Antibody variants against the endoribonuclease MazF4

The starting design was an antibody Fv that sat across a patch of loops, strands and helices on MazF4, an endoribonuclease from Actinomycetes. All structures and binding effects here were predicted by a model, so experiments might show something different.

Target sequence: MNRGMRSQAYQVDLGHGPKPWVILSNNSRNKNLDTVLAARITTTSKNAHIPTVVALTAADPLVGFALVDDIVQLYHEELTESLGALSAPTMQEISKALRIALP

Starting design: VH: EVQLVQSGAEVKKPGASVKVSCKASGYTFTTAAMHWVRQAPGQGLEWIGYIIRASGGATYRRKFQGRVTMTADTSTSTVYMELSSLRSEDTAVYYCARRDYGSRQLEYWGQGTLVTVSS VL: DVQVTQSPSSLSASVGDRVTITCRSSQSVLSIKGRNPLSWYLHKPGKAPQLLIYEASNRASGVPDRFSGSGSGTDFTLTISSLQPEDFATYYCQQIFYSPKTFGQGTKVEIK

Predicted structure:
Amino acid sequence: MNRGMRSQAYQVDLGHGPKPWVILSNNSRNKNLDTVLAARITTTSKNAHIPTVVALTAADPLVGFALVDDIVQLYHEELTESLGALSAPTMQEISKALRIALP
Amino acid sequence: EVQLVQSGAEVKKPGASVKVSCKASGYTFTTAAMHWVRQAPGQGLEWIGYIIRASGGATYRRKFQGRVTMTADTSTSTVYMELSSLRSEDTAVYYCARRDYGSRQLEYWGQGTLVTVSS
Amino acid sequence: DVQVTQSPSSLSASVGDRVTITCRSSQSVLSIKGRNPLSWYLHKPGKAPQLLIYEASNRASGVPDRFSGSGSGTDFTLTISSLQPEDFATYYCQQIFYSPKTFGQGTKVEIK
Repeated sequence: MNRGMRSQAYQVDLGHGPKPWVILSNNSRNKNLDTVLAARITTTSKNAHIPTVVALTAADPLVGFALVDDIVQLYHEELTESLGALSAPTMQEISKALRIALP
Repeated sequence: EVQLVQSGAEVKKPGASVKVSCKASGYTFTTAAMHWVRQAPGQGLEWIGYIIRASGGATYRRKFQGRVTMTADTSTSTVYMELSSLRSEDTAVYYCARRDYGSRQLEYWGQGTLVTVSS
Repeated sequence: DVQVTQSPSSLSASVGDRVTITCRSSQSVLSIKGRNPLSWYLHKPGKAPQLLIYEASNRASGVPDRFSGSGSGTDFTLTISSLQPEDFATYYCQQIFYSPKTFGQGTKVEIK
């Protein structure tokens, strides 16, 4: 079954070529809804000082920054290529960033 | 332009299996999911599930779990839906369909394949 | 599964009539981002279904202005402002917010 789970990163193509996304939403939601909530991963460090931008580390399966305040709803069938899971420390930083982004 | 061409009509006996093909042409075959929807005579549309063509991963509506198998052959740009243990209630027109990137809804449909299950 | 129920199940109408079809979802489909992933399809015998409306109110490419969608949460409406001969068909709403995706039972629009 192709269902996205929290911490997993996927390539997703929304019409402009594949881009990496990390799944933020809790797994109860991910199981019951046709969608997940996700943040884009970018290679740009321009806004790395912003509290809702989380840098990935060597423990993560890819390089870049998660833009946690720019949340997008993705359908499970749009998650086409697994890129692995982000590390527990990175997901802890993402959770902190979500607290800032979602009052 | 995306075009979806399905295999021809089938007549089957109860208990048999049927395998319907859907050949895609046009833009970006390998990355988009392919959905299957059916309509029994006098009934509404019923979503069956989808396959991610690139990975071969599939998701089926629970009602069909255990009887349906979807596969993809990327070399021929074709997906297949196989339904086993056929019953008379499985008599329907079966459609393959794919989302458009803009609307993100099923905008591209095959012409339909009538499957008739009769004794 | 989340049920979507259409009303009426069928109707008879004449060319030029205004037609209204409703769709009620058993649970709200309004997402946290303010979107309603609820679509409307037209289906004629022997033809593939055609997407008319997506996200409750957006017309799909090539769909005439006489088709409009409205609503949010649980209650949605498809309106055909002036029925044309090619509009005699069965109409389906579909929710794709909850898994599994579900269609309404359909509304058949027949010539009077």

Numbering runs sequentially along each chain. Antibody residues are marked VH or VL, and unmarked residues belong to the target.

At the outset, VH Arg99 and VL Lys101 formed salt bridges with Asp34 and Glu77, while VH Arg104 paired with Glu78. Both arginines and VL Ile96 lay against Tyr75. VH Tyr101 rested on Leu14 and Gly15, and CDR-L3 ran along the target loop from Asn32 to Asp34. Each mutant was compared with the parent sequence, meaning the best design up to that point.

1. VH R104H, in CDR-H3, ranked far lower than the starting design. The arginine had paired with Glu78, leaned on Tyr75 and hydrogen-bonded to the backbone of Gln73. Histidine is shorter and mostly neutral, so it probably could not do all of this, although the mutant could not be placed reliably enough to tell.

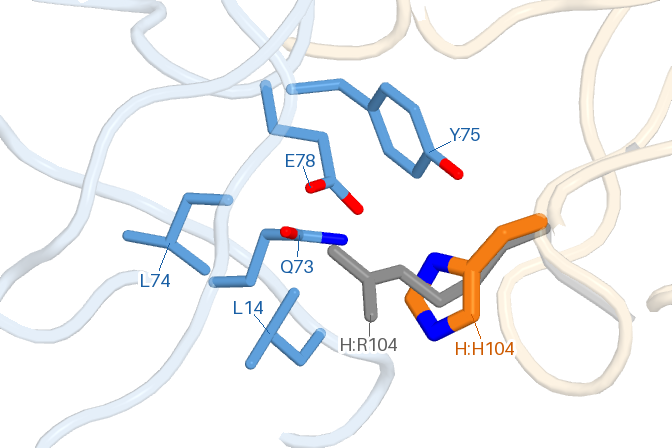
VH R104H is shown with the old side chain in gray, the new one in orange, and target residues including Gln73, Tyr75 and Glu78 in blue. In every panel, a dashed line is a polar contact in that particular model; some don't hold up in repeat predictions, and the text doesn't count them.

2. VH Y101S, in the same loop, was predicted to bind more weakly. The tyrosine had covered Leu14 and Gly15, a surface that a small serine would be unlikely to span. The mutant's position on the target was uncertain, and the starting design remained the parent sequence.

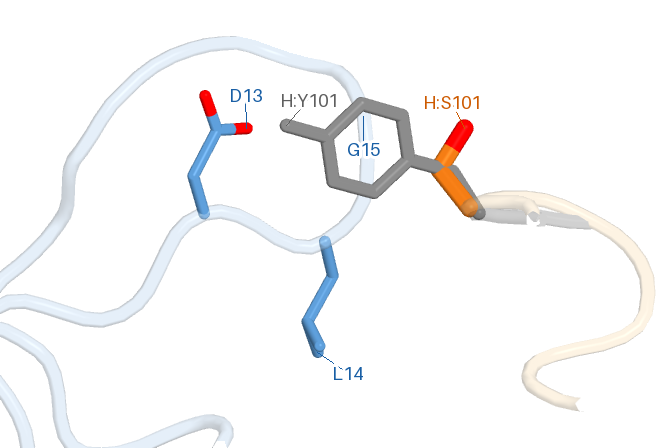
VH Y101S is shown beside target Asp13, Leu14 and Gly15.

3. VL K101R, in CDR-L3, ranked higher. Arginine kept the lysine's salt bridges to Asp34 and Glu77, though not its packing against Asp34. Elsewhere, VH Arg99 gained packing and a salt bridge with Glu78. The broader charged group may have suited this acidic patch, or the benefit may have come through that other arginine. The edit was carried forward.

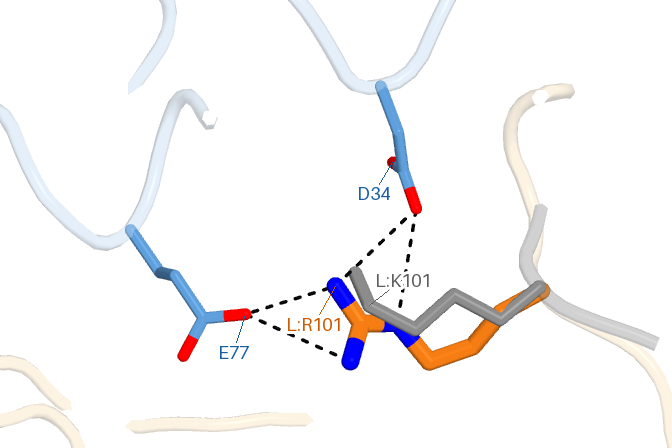
VL K101R is shown with target Asp34 and Glu77.

4. VH Y101D was inferior by the score. In the new parent sequence, the tyrosine lay across Asp13, Leu14 and Gly15, whereas aspartate made no lasting contact with the target. Losing the ring was the likely cost, and a negative charge near Asp13 may have added to it.

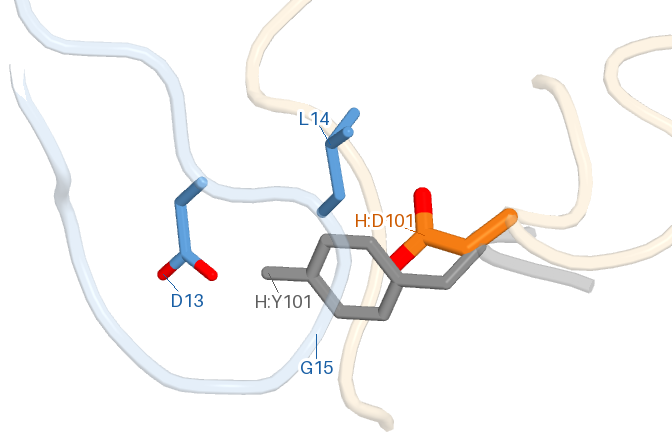
VH Y101D is shown near target Asp13, Leu14 and Gly15.

5. VH R104H, now made alongside the retained VL K101R, was predicted to bind much more weakly. Histidine still met Tyr75, but the Glu78 salt bridge and the bond to the Gln73 backbone were gone. VH Ile52 also lost its packing with Asn2, as did VH Tyr101 with Asp13. Contact with Tyr75 alone was apparently not enough at this position.

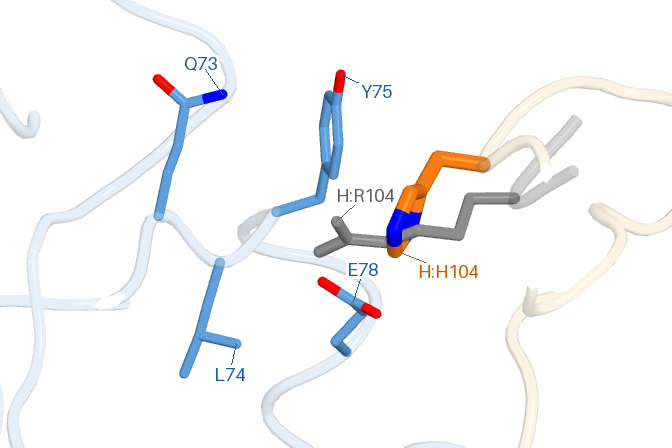
VH R104H is shown with target Gln73, Leu74, Tyr75 and Glu78.

6. VL P37D, in CDR-L1, was predicted to bind more tightly. Proline had only grazed Tyr75, while aspartate hydrogen-bonded to both Gln73 and Tyr75. Around it, VH Gln105 gained a hydrogen bond to Tyr75, VL Ser31 gained one to Gln73, and VL Arg35 settled against Gln73. A carboxylate is a good acceptor for amide and hydroxyl groups, and here it seemed to support a wider polar network. The edit joined the parent sequence.

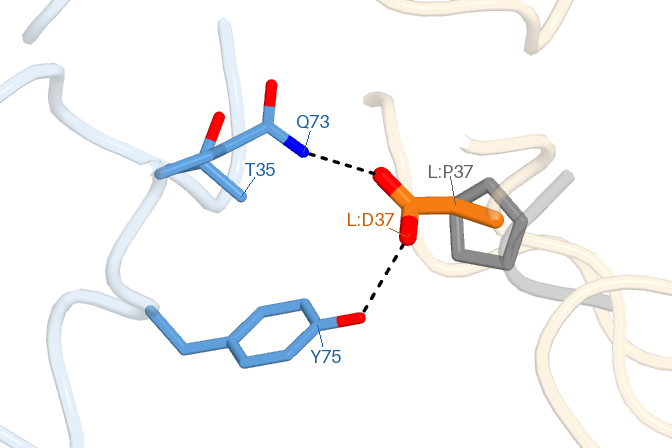
VL P37D is shown with target Thr35, Gln73 and Tyr75.

7. VH Y101N ranked lower than this updated parent. Asparagine only skimmed Asp13, Leu14 and Gly15, where tyrosine had packed closely. The salt bridge from VH Arg99 to Glu77 disappeared too, along with the hydrogen bonds from VH Gln105 to Tyr75 and VL Ser31 to Gln73. The ring may therefore have helped to seat other parts of the interface.

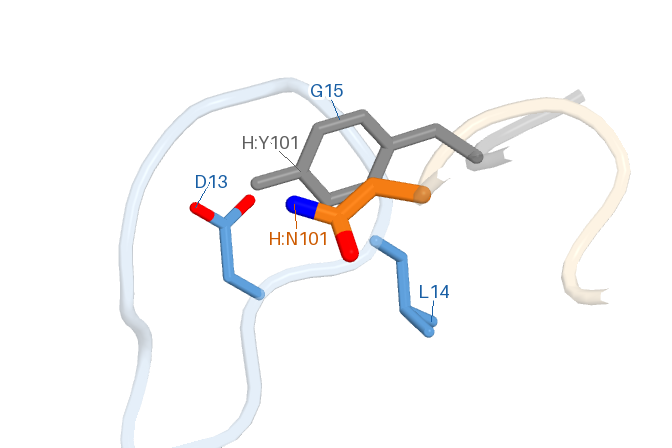
VH Y101N is shown beside target Asp13, Leu14 and Gly15.

8. VL I32F, in CDR-L1, was superior by the score. Isoleucine had scarcely reached Leu37, but phenylalanine lay against Leu37, Ile71 and Gln73. The larger ring probably covered a partly hydrophobic surface that had been left open. This mutant became the parent sequence.

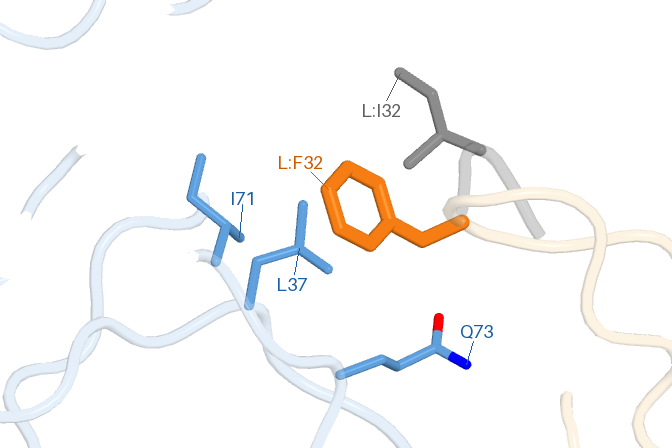
VL I32F is shown with target Leu37, Ile71 and Gln73.

9. VL F97Y, in CDR-L3, ranked about level with the parent sequence. Either ring rested on Leu33, and the hydrogen bond between this residue's backbone and that of Asp34 persisted. The added hydroxyl seemed to offer little, and phenylalanine stayed.

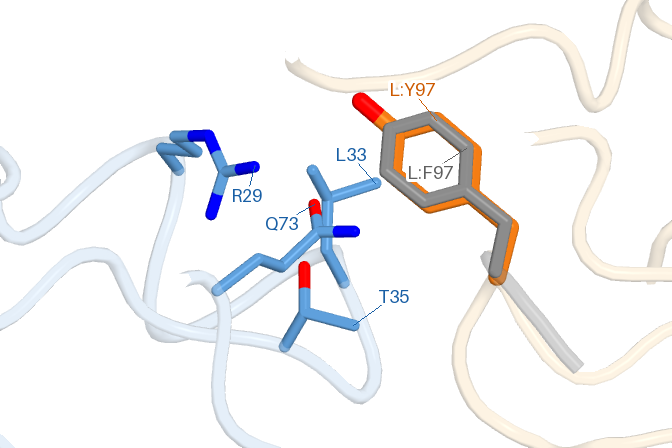
VL F97Y is shown with target Arg29, Leu33, Thr35 and Gln73.

10. VH Y101N, repeated with VL I32F in place, was predicted to bind more weakly. Close packing on Asp13, Leu14 and Gly15 again gave way to glancing contact. VH Arg99 lost its hydrogen bond to the Asp13 backbone, and VH Gln105 its bond to Tyr75. New packing of VH Arg99 against Glu77 and VL Asp37 against Tyr75 evidently did not compensate.

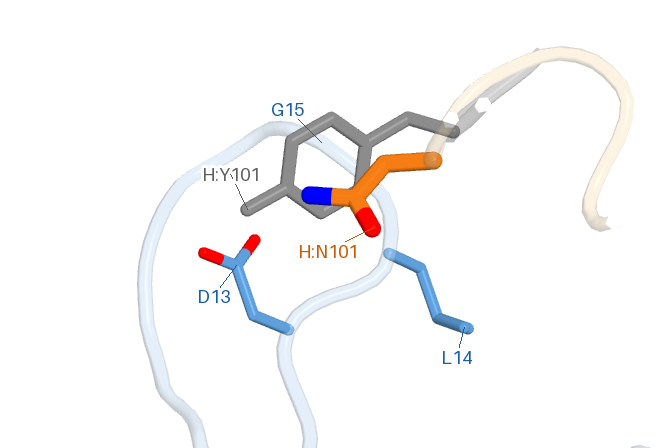
VH Y101N is shown with the target loop of Asp13, Leu14 and Gly15.

11. VH R104H ranked lower on this parent too, though by less than before. Histidine kept the Tyr75 contact, lost the bond to the Gln73 backbone, and replaced the Glu78 salt bridge with a hydrogen bond. That bond, perhaps with new packing of VH Thr31 on Asp13, may have softened the loss.

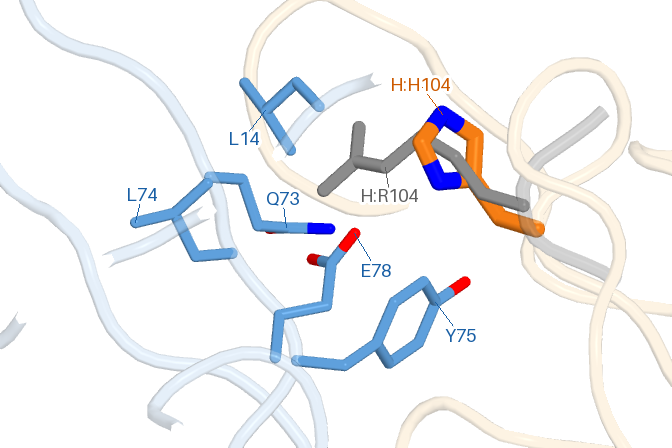
VH R104H is shown among target Leu14, Gln73, Leu74, Tyr75 and Glu78.

12. VH R104S was far inferior by the score. Serine contacted Tyr75 and hydrogen-bonded to Glu77, but gave up the arginine's links to Gln73 and Glu78. VH Ala33 and VH Arg99 gained packing with Glu77, while the bonds from VH Arg99 to Asp13 and VH Gln105 to Tyr75 were lost. As with histidine, the result suggested that this position needed reach and positive charge.

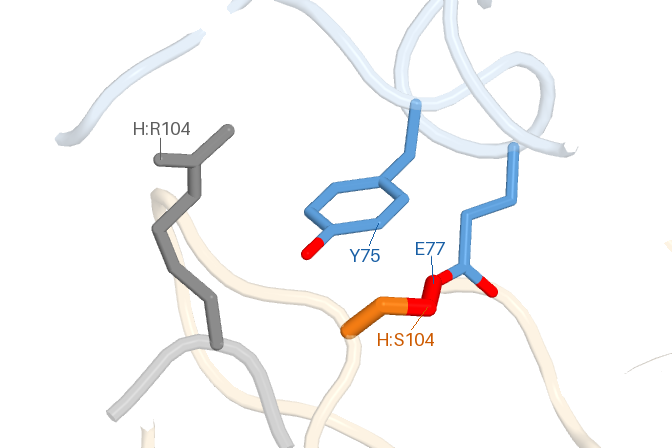
VH R104S is shown near target Tyr75 and Glu77, with the old binder laid onto the new pose.

13. VL Y98N, in CDR-L3, was predicted to bind more weakly. Tyrosine had pressed against Leu33, whereas asparagine merely brushed Asn32, Leu33 and Asp34. VH Arg99 also lost its bond to the Asp13 backbone. VL Ser99 gained a hydrogen bond to Asp34, and VH Ala33 and VH Arg99 packed against Glu77, but covering the leucine probably mattered more.

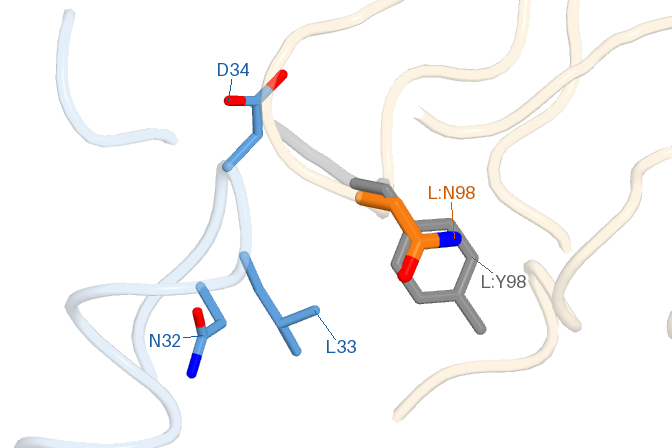
VL Y98N is shown beside target Asn32, Leu33 and Asp34.

14. VL P100K ranked far lower. Proline had made only marginal contact with Asp34, and the mutant had no dependable placement, so the contacts did not explain the drop. One possibility is that the rigid proline held CDR-L3 in shape for its neighbours.

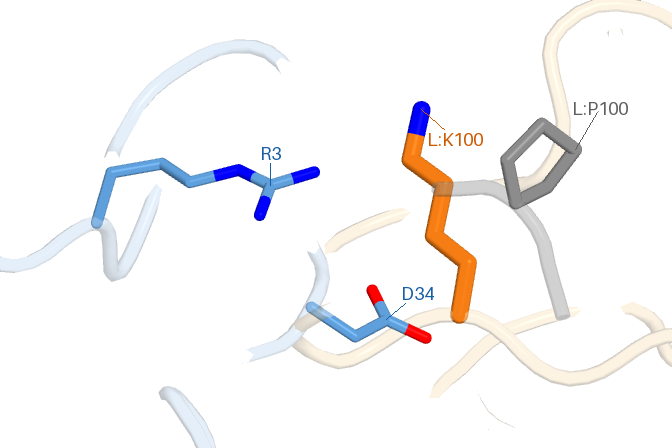
VL P100K is shown near target Arg3 and Asp34, with the mutant laid onto the earlier design's pose.

15. VL S99H was roughly equal by the score. Histidine preserved the serine's hydrogen bond to Arg3, its backbone bond to Asn32 and its contact with Leu33. It added packing against Arg3 and a hydrogen bond to Asp34, while VH Arg99 lost its bond to the Asp13 backbone. Gains and losses may have cancelled, and serine was retained.

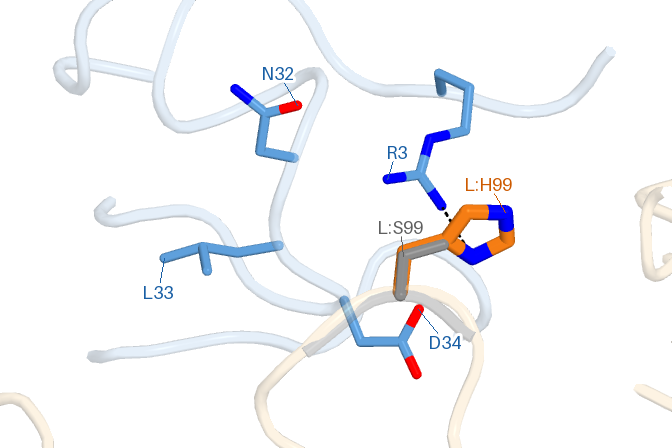
VL S99H is shown with target Arg3, Asn32, Leu33 and Asp34.

The best design overall carried VL I32F/P37D/K101R, with VH unchanged. It ranked far higher than the starting design, and its interface was predicted with moderate confidence.

Final design: VH: EVQLVQSGAEVKKPGASVKVSCKASGYTFTTAAMHWVRQAPGQGLEWIGYIIRASGGATYRRKFQGRVTMTADTSTSTVYMELSSLRSEDTAVYYCARRDYGSRQLEYWGQGTLVTVSS VL: DVQVTQSPSSLSASVGDRVTITCRSSQSVLSFKGRNDLSWYLHKPGKAPQLLIYEASNRASGVPDRFSGSGSGTDFTLTISSLQPEDFATYYCQQIFYSPRTFGQGTKVEIK

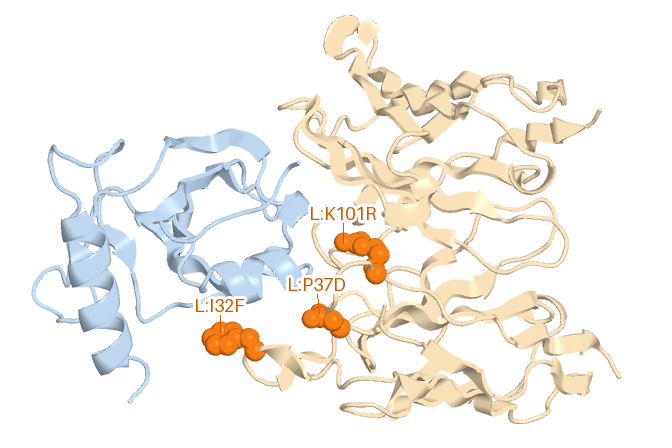
The whole final complex is shown with the target in pale blue, the binder in pale orange, and the side chains of VL I32F/P37D/K101R as orange spheres.

So what did this target want from a binder? The predictions favored long, positive side chains facing its acidic residues, with VH Arg104 and VH Arg99 at Glu78, and VL Arg101 at Asp34 and Glu77. At Gln73 and Tyr75 they favored a hydrogen-bond acceptor, VL Asp37, supported by polar neighbours. They also favored aromatic rings on the surrounding surfaces: VH Tyr101 over Asp13 to Gly15, VL Phe32 against Leu37 and Ile71, and VL Tyr98 on Leu33.

There was room for either phenylalanine or tyrosine at VL position 97, and for serine or histidine at VL position 99. The changes to avoid, according to the predictions, were shortening and neutralizing VH Arg104, trading VH Tyr101 or VL Tyr98 for small polar residues, and replacing VL Pro100 with lysine, even though that proline hardly met the target.